# Designing a minibinder for nicotinate-nucleotide adenylyltransferase

The target is nicotinate-nucleotide adenylyltransferase from Bacteriovoracales.

Target sequence: MSKLEEIANQVELFSSKEKTSVTLFGGSFHPFHKGHLECLNQCSKFEDNIIIVLDYSHWKSNEQDDPYGEYLKIKYMTEDRFQIYTGFWAKKQRRPTYEWLKEVDYPEVNWLMGDDTFGSFLQWHEVEKVCQKLSKVYVVPREEKMAQYREVEKVIKEYNPKLEVIYLEPHEFQDLSSTEIRENK

Starting minibinder: MRAEFEARVEHEDFVYYAYLYARKRKDKLEFSLYLFDENGGLLISYDGEAPFDPGNSEADLEAEAERELRRFVRILFGDDYEAEVRRR

Predicted starting complex, target first:
């Protein structure tokens, strides 16, 4: 059993006997950066159970990077404050979000999104069912995109009137990009 | 003004080598952290910074650098490891 698989088996992604809610922060995080960390720091003021979900992506493989090393870096940067689900990396599985999200068995399921993600949220596979699965969506906004966000929110409310969209605070690290970091290094 | 530390870490039957380079830049400590597996494979490369009083001595810089390397190791490996840390 790989180290990533052992780590994944210890994460309460799909259910918990003790916790009644989970807040999911999904992304490839290749690399994880201060913008991602700020999203987590802001959301942690409101949610006690945040899990970082590492999406698998073939196209982002880097011969110098080791998936275990990337996991350790995220663990270091977040000061080990959050569970990190490594199962998709361990099994090299790329799945649309809803295909695993539908298996999440918590009474309350929430999602944390960065500014880029919320703008394209309606393009997700089975997005209507995603909206019906979620109780809250936390968005770290860019001020200039608020009109776009309000349009997204209107569609979200049509899919699930009970889904609450919560805007967090813009911050100074919103110009960071994992793609630019990889290309400039 | 510079400080360099290394650590040999044993965790769950594996050995890791951690390195920290630190230097004073005006009112901050800039540092680079590296983690290698025992075969020399690079696992982590991280550049960071922390506040550092311009009036602090070289001994203060060394203390902060060692503390940061120990913190790095503790965050990564929890309480179940053995580490030998030394100044370079």
């Amino acid at each position: 059993m790989s180290k990533l698989e052992e780590i994944a088996n210890q994460v309460e992604l799909f259910s918990s006997k003790e916790k009644t809610s989970v807040t999911l922060f999904g992304g490839s995080f290749h690399p994880f950066h201060k913008g991602h960390l700020e999203c987590l720091n802001q959301c942690s003021k409101f949610e006690d159970n945040i899990i970082i979900v590492l999406d698998y992506s073939h196209w982002k493989s880097n011969e110098q990077d080791d998936p275990y090393g990337e996991y350790l870096k995220i663990k270091y940067m977040t000061e080990d404050r959050f569970q990190i689900y490594t199962g998709f990396w361990a099994k090299k599985q790329r799945r649309p979000t809803y295909e695993w999200l539908k298996e999440v068995d918590y009474p309350e399921v929430n999602w944390l999104m960065g500014d880029d993600t919320f703008g394209s949220f309606l393009q997700w596979h089975e997005v209507e069912k995603v909206c019906q699965k979620l109780s809250k969506v936390y968005v770290v906004p860019r001020e200039e995109k608020m009109a776009q966000y309000r349009e997204v929110e209107k569609v979200i409310k049509e899919y699930n009137p009970k889904l609450e969209v919560i805007y967090l605070e813009p911050h100074e690290f919103q110009d960071l990009s994992s793609t630019e970091i990889r290309e400039n290094k | 003004m510079r400080a360099e530390f290394e650590a040999r870490v044993e965790h769950e039957d594996f050995v890791y080598y951690a390195y920290l380079y630190a230097r004073k830049r005006k009112d901050k400590l800039e540092f680079s952290l590296y983690l290698f597996d025992e075969n020399g494979g690079l696992l982590i490369s991280y550049d960071g910074e922390a506040p550092f009083d311009p009036g602090n001595s070289e001994a203060d810089l060394e203390a902060e650098a060692e503390r940061e390397l120990r913190r790095f190791v503790r965050i990564l490996f929890g309480d179940d490891y053995e580490a030998e840390v030394r100044r370079r």

All structures and effects on binding described here are computer predictions, not measurements.

## 1. p.Arg71Thr + p.Ile75Lys

Problem: On the binder's helix, Arg71 forms a salt bridge with target Glu79, while Ile75 rests against target Tyr76 and Glu79. What happens with threonine and lysine in their places?

Solution: The pair is predicted to be very harmful, so the starting sequence remains the working design. The variant cannot be placed reliably on the target. Losing the salt bridge, putting a charge at a hydrophobic contact, or both could be responsible.

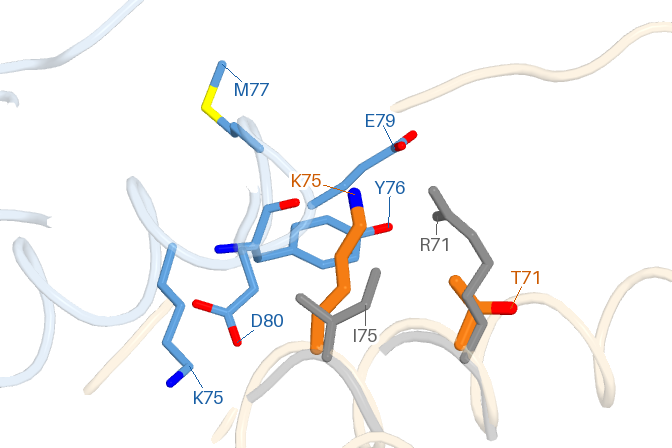
The p.Arg71Thr + p.Ile75Lys variant overlaid on the earlier pose, with old side chains gray, new ones orange, and target Lys75, Tyr76, Met77, Glu79 and Asp80 blue. Throughout, dashed lines are the polar contacts of just the one model drawn; some don't hold up in repeat predictions, and the text doesn't count them.

## 2. p.Phe14Val + p.Tyr21Gln

Problem: In the binder's second strand, Phe14 lies against target Lys3, and Tyr21 has no consistent partner on the target. How does the design fare without these two rings?

Solution: This variant is computed to be strongly favorable and becomes the working design. Neither Val14 nor Gln21 keeps in touch with the target, so the contacts do not explain the gain.

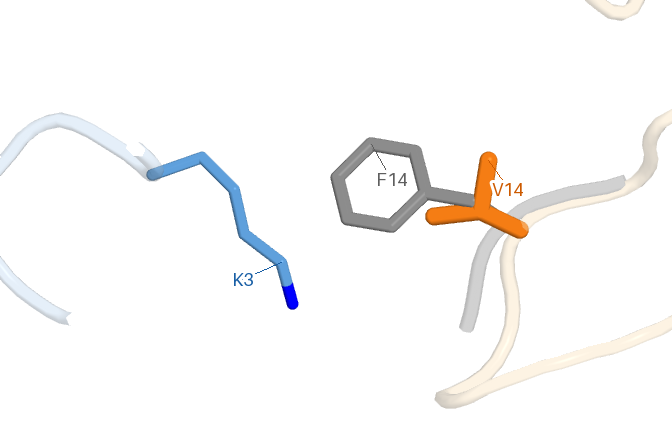
The p.Phe14Val replacement near target Lys3.

## 3. p.Ile44Val

Problem: Ile44, in the binder's fourth strand, sits against target Leu72 and Lys73. What does trimming one carbon do?

Solution: The trim is predicted to be helpful and is carried forward. Val44 keeps both partners and adds target Gly69. Glycine has no side chain, and the smaller valine may let the strand settle closer to that part of the target helix.

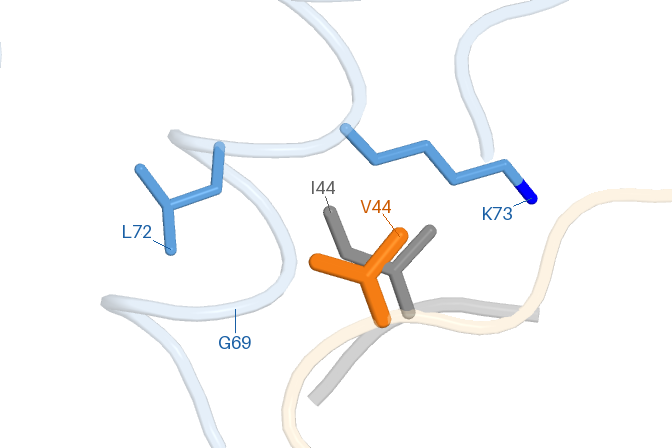
The p.Ile44Val replacement with target Gly69, Leu72 and Lys73.

## 4. p.Ser45Asp

Problem: Next door, binder Ser45 only grazes target Lys73. Does a negative charge here matter?

Solution: Aspartate is predicted to be harmless, but with no gain, serine stays. Asp45 also just brushes the lysine, suggesting that the opposite charges never pair up properly.

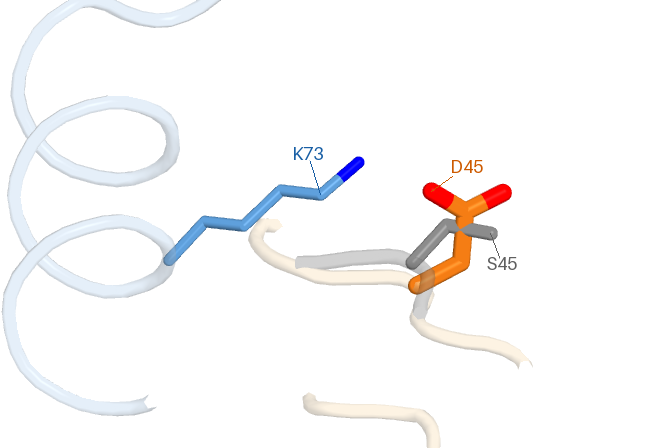
The p.Ser45Asp replacement beside target Lys73.

## 5. p.Phe31Ile + p.Tyr46Phe

Problem: Binder Phe31 skims target Tyr76, while binder Tyr46 leans on target Tyr76 and Met77. What if the first loses its ring and the second its hydroxyl?

Solution: The combination is computed to be neutral and is not kept. Ile31 falls out of contact, while Phe46 retains both partners. The ring at position 46 probably matters more than the hydroxyl.

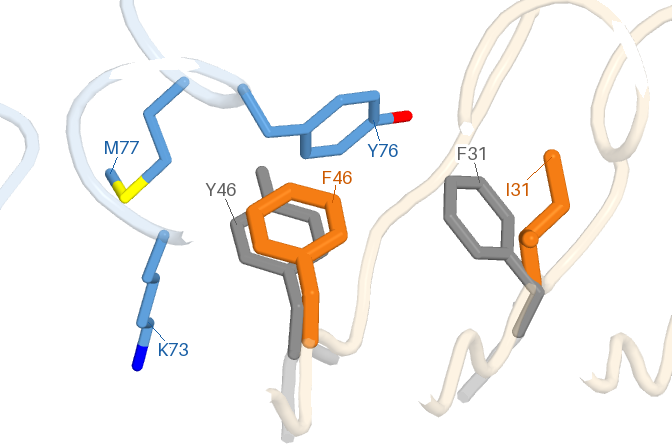
The p.Phe31Ile + p.Tyr46Phe replacements with target Lys73, Tyr76 and Met77.

## 6. p.Val14Glu + p.Ser32Ile

Problem: Neither Val14 nor Ser32, on the binder's second and third strands, holds a contact with the target. What do glutamate and isoleucine do there?

Solution: Together they are predicted to be helpful, and both enter the working design. Glu14 forms a salt bridge with target Lys3, a plausible source of the gain. Ile32 stays off the interface, though its branched side chain suits a strand and may also contribute.

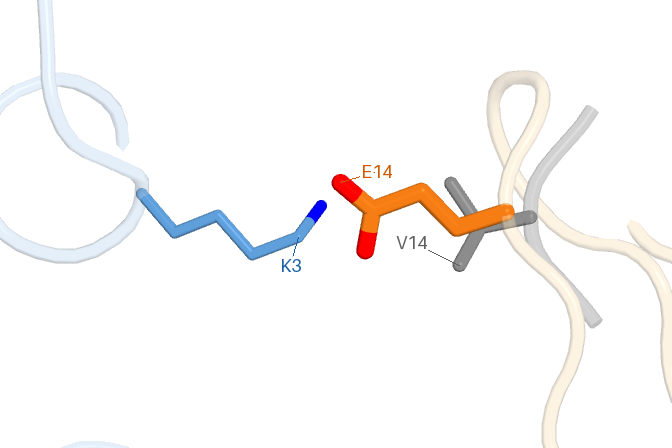
The p.Val14Glu replacement with target Lys3.

## 7. p.Arg87Lys

Problem: Arg87, in the binder's fifth strand, has no lasting contact with the target. Does the choice of positive side chain matter?

Solution: This swap is predicted to be harmless, and the working design keeps arginine. Lys87 preserves the charge and is likewise away from the target, which probably explains the indifference.

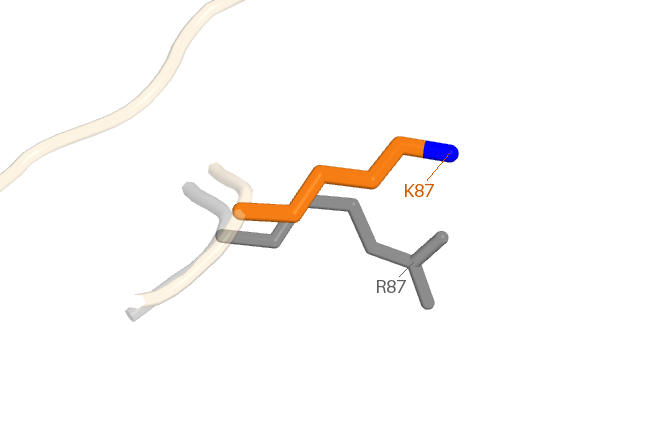
The p.Arg87Lys replacement, with no target residue close enough to draw.

## 8. p.Glu14Tyr + p.Leu43Phe

Problem: Binder Glu14 pairs with target Lys3, and Leu43, in the binder's fourth strand, covers target Gly69. How do aromatic residues fare at these positions?

Solution: They are computed to be strongly unfavorable together and are dropped. Tyr14 loses the salt bridge, and Phe43 meets target Asp66 and Tyr68 instead of Gly69. Binder Val44 now touches that glycine, and binder Glu68 hydrogen-bonds to target Tyr76, apparently without making up for the lost charge or a poorly fitting ring.

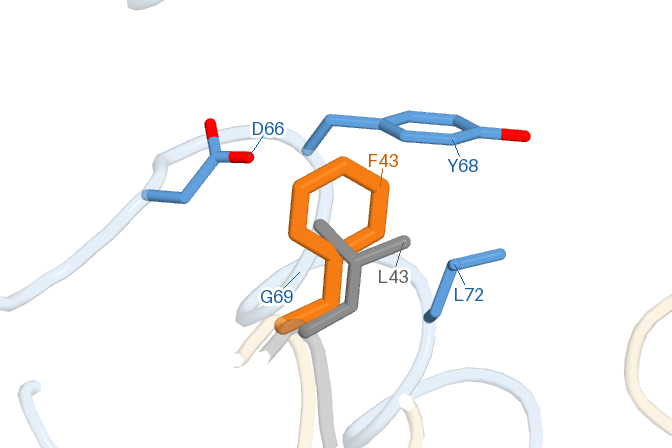
The p.Leu43Phe replacement among target Asp66, Tyr68, Gly69 and Leu72.

## 9. p.Glu14His + p.Leu76Val

Problem: Binder Glu14 bridges to target Lys3. On the binder's helix, Leu76 touches target Leu72 and Tyr76 and makes a backbone hydrogen bond to target Lys75. What changes with histidine and valine?

Solution: The variant is computed to be neutral, leaving the working design unchanged. His14 gives up the salt bridge, and Val76 loses target Tyr76 but keeps its other contacts. Elsewhere, binder Val44, Tyr46 and Glu68 pick up target Gly69, Lys73 and Tyr76, respectively. These gains may offset the losses, and the salt bridge appears not to be essential.

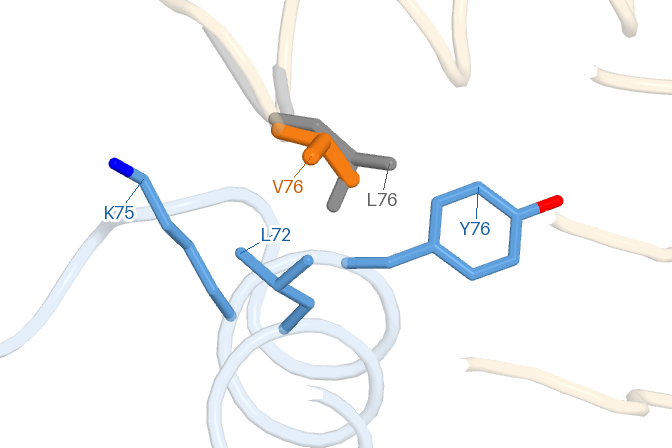
The p.Leu76Val replacement with target Leu72, Lys75 and Tyr76.

## 10. p.Lys28Arg + p.Glu58Gln

Problem: Lys28 in the binder's third strand and Glu58 in its helix both lie outside the interface. Do arginine and glutamine make a difference?

Solution: The pair is predicted to be harmless but is not adopted. Neither new residue engages the target, which likely accounts for the unchanged result.

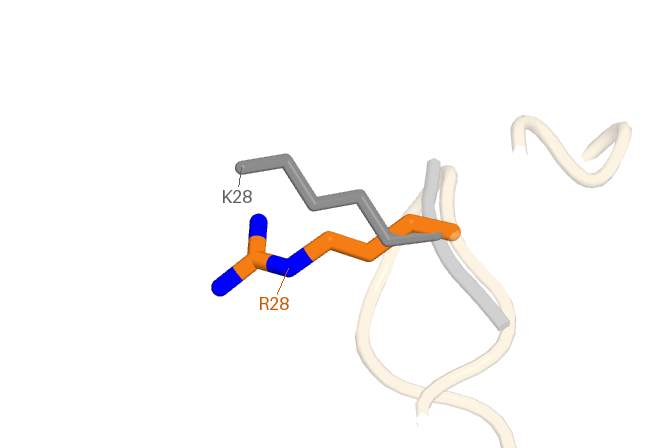
The p.Lys28Arg replacement, with no target residue near enough to show.

## 11. p.Glu12Phe + p.Glu14Asp

Problem: Glu12, in a binder loop, sits near the similarly charged target Glu6, while binder Glu14 pairs with target Lys3. What comes of removing one acid and shortening the other?

Solution: The net effect is computed to be neutral, so both glutamates stay. Phe12 finds no stable partner, Asp14 preserves the salt bridge, and binder Tyr16 gains contact with target Tyr68. The repulsion at position 12 seems to cost little.

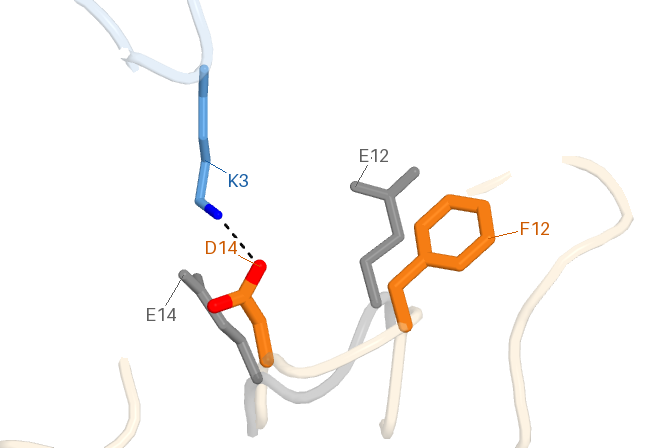
The p.Glu12Phe + p.Glu14Asp replacements with target Lys3.

## 12. p.Ile75Phe

Problem: Binder Ile75 nestles against target Tyr76 and Glu79. How does a larger hydrophobic side chain compare?

Solution: Phenylalanine is predicted to be harmful, and isoleucine is retained. Phe75 reaches the same partners, but neighboring binder Leu76 loses touch with target Tyr76. The bulky ring may disturb how the helix sits.

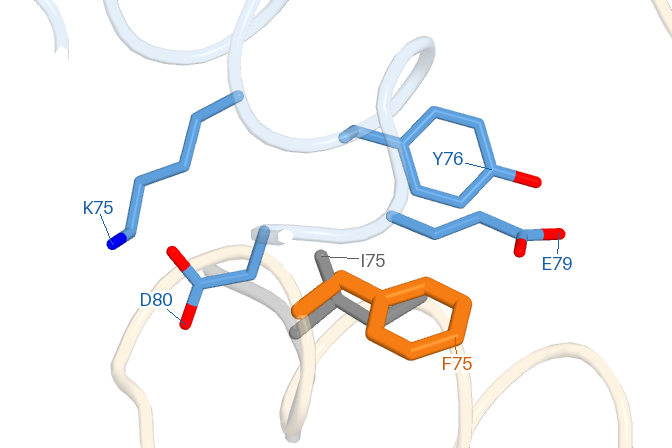
The p.Ile75Phe replacement with target Lys75, Tyr76, Glu79 and Asp80.

## 13. p.Glu14Lys + p.Leu43Asn

Problem: Binder Glu14 complements the charge of target Lys3, and binder Leu43 lies over target Gly69. What follows from a positive charge at the first position and a polar amide at the second?

Solution: Computed to be strongly unfavorable, this variant is set aside. Lys14 holds no target contact, and Asn43 only brushes target Asp66. Charge repulsion and lost hydrophobic contact are both plausible causes. Both variants that replace Leu43 fare badly, but each also alters position 14, so the effects cannot be separated.

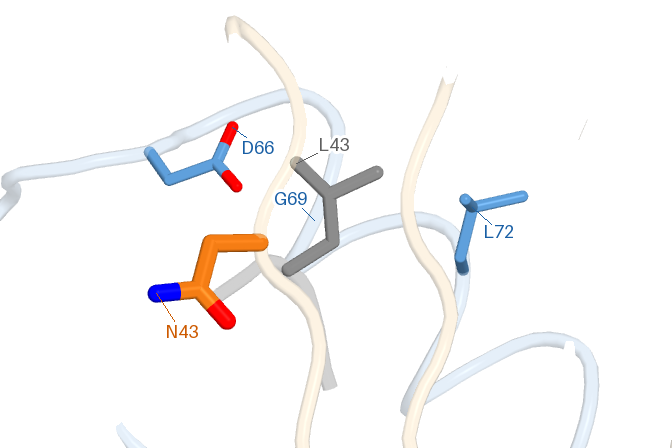
The p.Leu43Asn replacement with target Asp66, Gly69 and Leu72.

## 14. p.Leu33Met + p.Phe72Tyr

Problem: Leu33 from the binder's third strand and Phe72 from its helix both press against target Tyr76. How do methionine and tyrosine compare?

Solution: The combination is predicted to be very harmful and is discarded. No dependable bound arrangement emerges. The fit around target Tyr76 may be too snug for an added hydroxyl or a longer, more flexible chain.

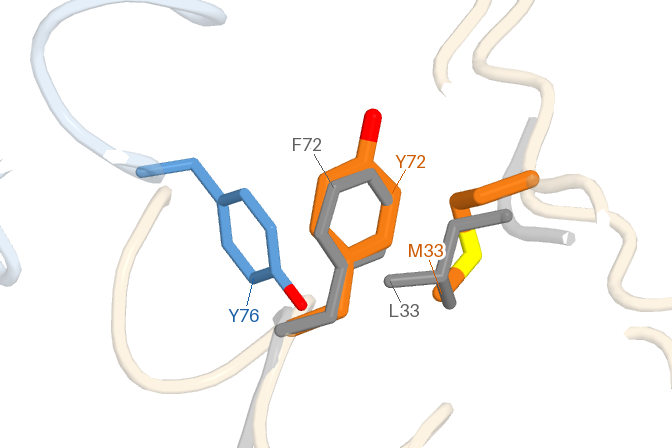
The p.Leu33Met + p.Phe72Tyr replacements around target Tyr76.

## 15. p.Phe31Thr

Problem: Binder Phe31 makes only glancing contact with target Tyr76. What does a small polar residue do here?

Solution: Threonine is predicted to be harmless, though it is not carried forward. Thr31 loses the contact, as isoleucine does in variant 5, suggesting that this position adds little to the interface.

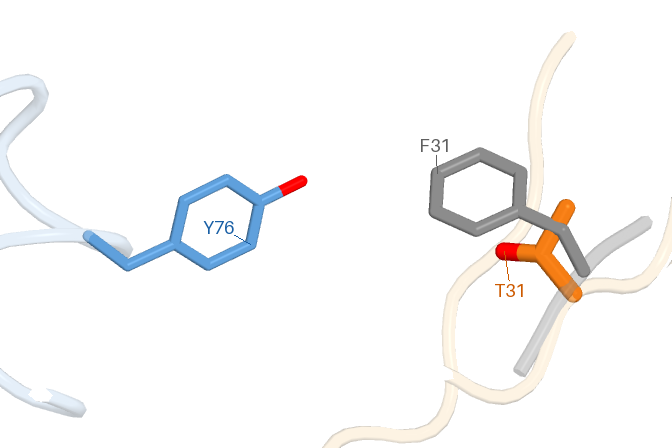
The p.Phe31Thr replacement near target Tyr76.

## 16. p.Arg71Trp + p.Ile75His

Problem: Binder Arg71 forms a salt bridge with target Glu79, and binder Ile75 contacts target Tyr76 and Glu79. What happens when both side chains carry rings?

Solution: The result is computed to be strongly unfavorable, and the working design stands. As in variant 1, the binder's placement becomes uncertain. Two quite different pairs fare alike, hinting that the arginine, the isoleucine or both help anchor the helix.

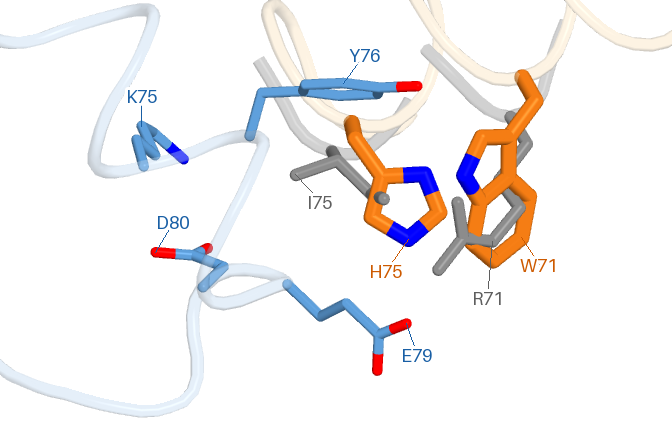
The p.Arg71Trp + p.Ile75His replacements with target Lys75, Tyr76, Glu79 and Asp80.

## What this target wants from a binder

The best design is variant 6, which carries p.Phe14Glu + p.Tyr21Gln + p.Ser32Ile + p.Ile44Val relative to the start. Together, these replacements are computed to be strongly favorable, and the interface is modelled with confidence.

Final sequence: MRAEFEARVEHEDEVYYAYLQARKRKDKLEFILYLFDENGGLLVSYDGEAPFDPGNSEADLEAEAERELRRFVRILFGDDYEAEVRRR

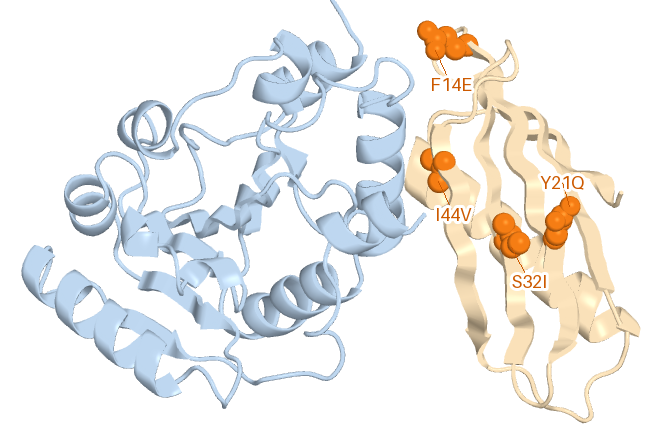
The final complex, with the target pale blue, the binder pale orange, and side chains that differ from the start as orange spheres.

The predictions favor a hydrophobic cradle around target Tyr76, built from binder Leu33, Tyr46, Phe72, Ile75 and Leu76. Phenylalanine at 46 and valine at 76 appear tolerable. Along the same target helix, they favor binder Leu43 over target Gly69, and valine rather than isoleucine at binder position 44, against target Leu72 and Lys73.

Complementary charges flank this patch in the favored design: binder Arg71 meets target Glu79, and an acid at binder position 14 meets target Lys3, though that second pairing appears dispensable. Binder Gln21 and Ile32 belong to helpful pairs, but their own contributions are unknown.

The predictions argue against phenylalanine at binder position 75. On the evidence of paired replacements only, they also discourage replacing Arg71 and Ile75 together, altering Leu33 and Phe72 together, and putting an aromatic or polar residue at 43 while giving up the acid at 14.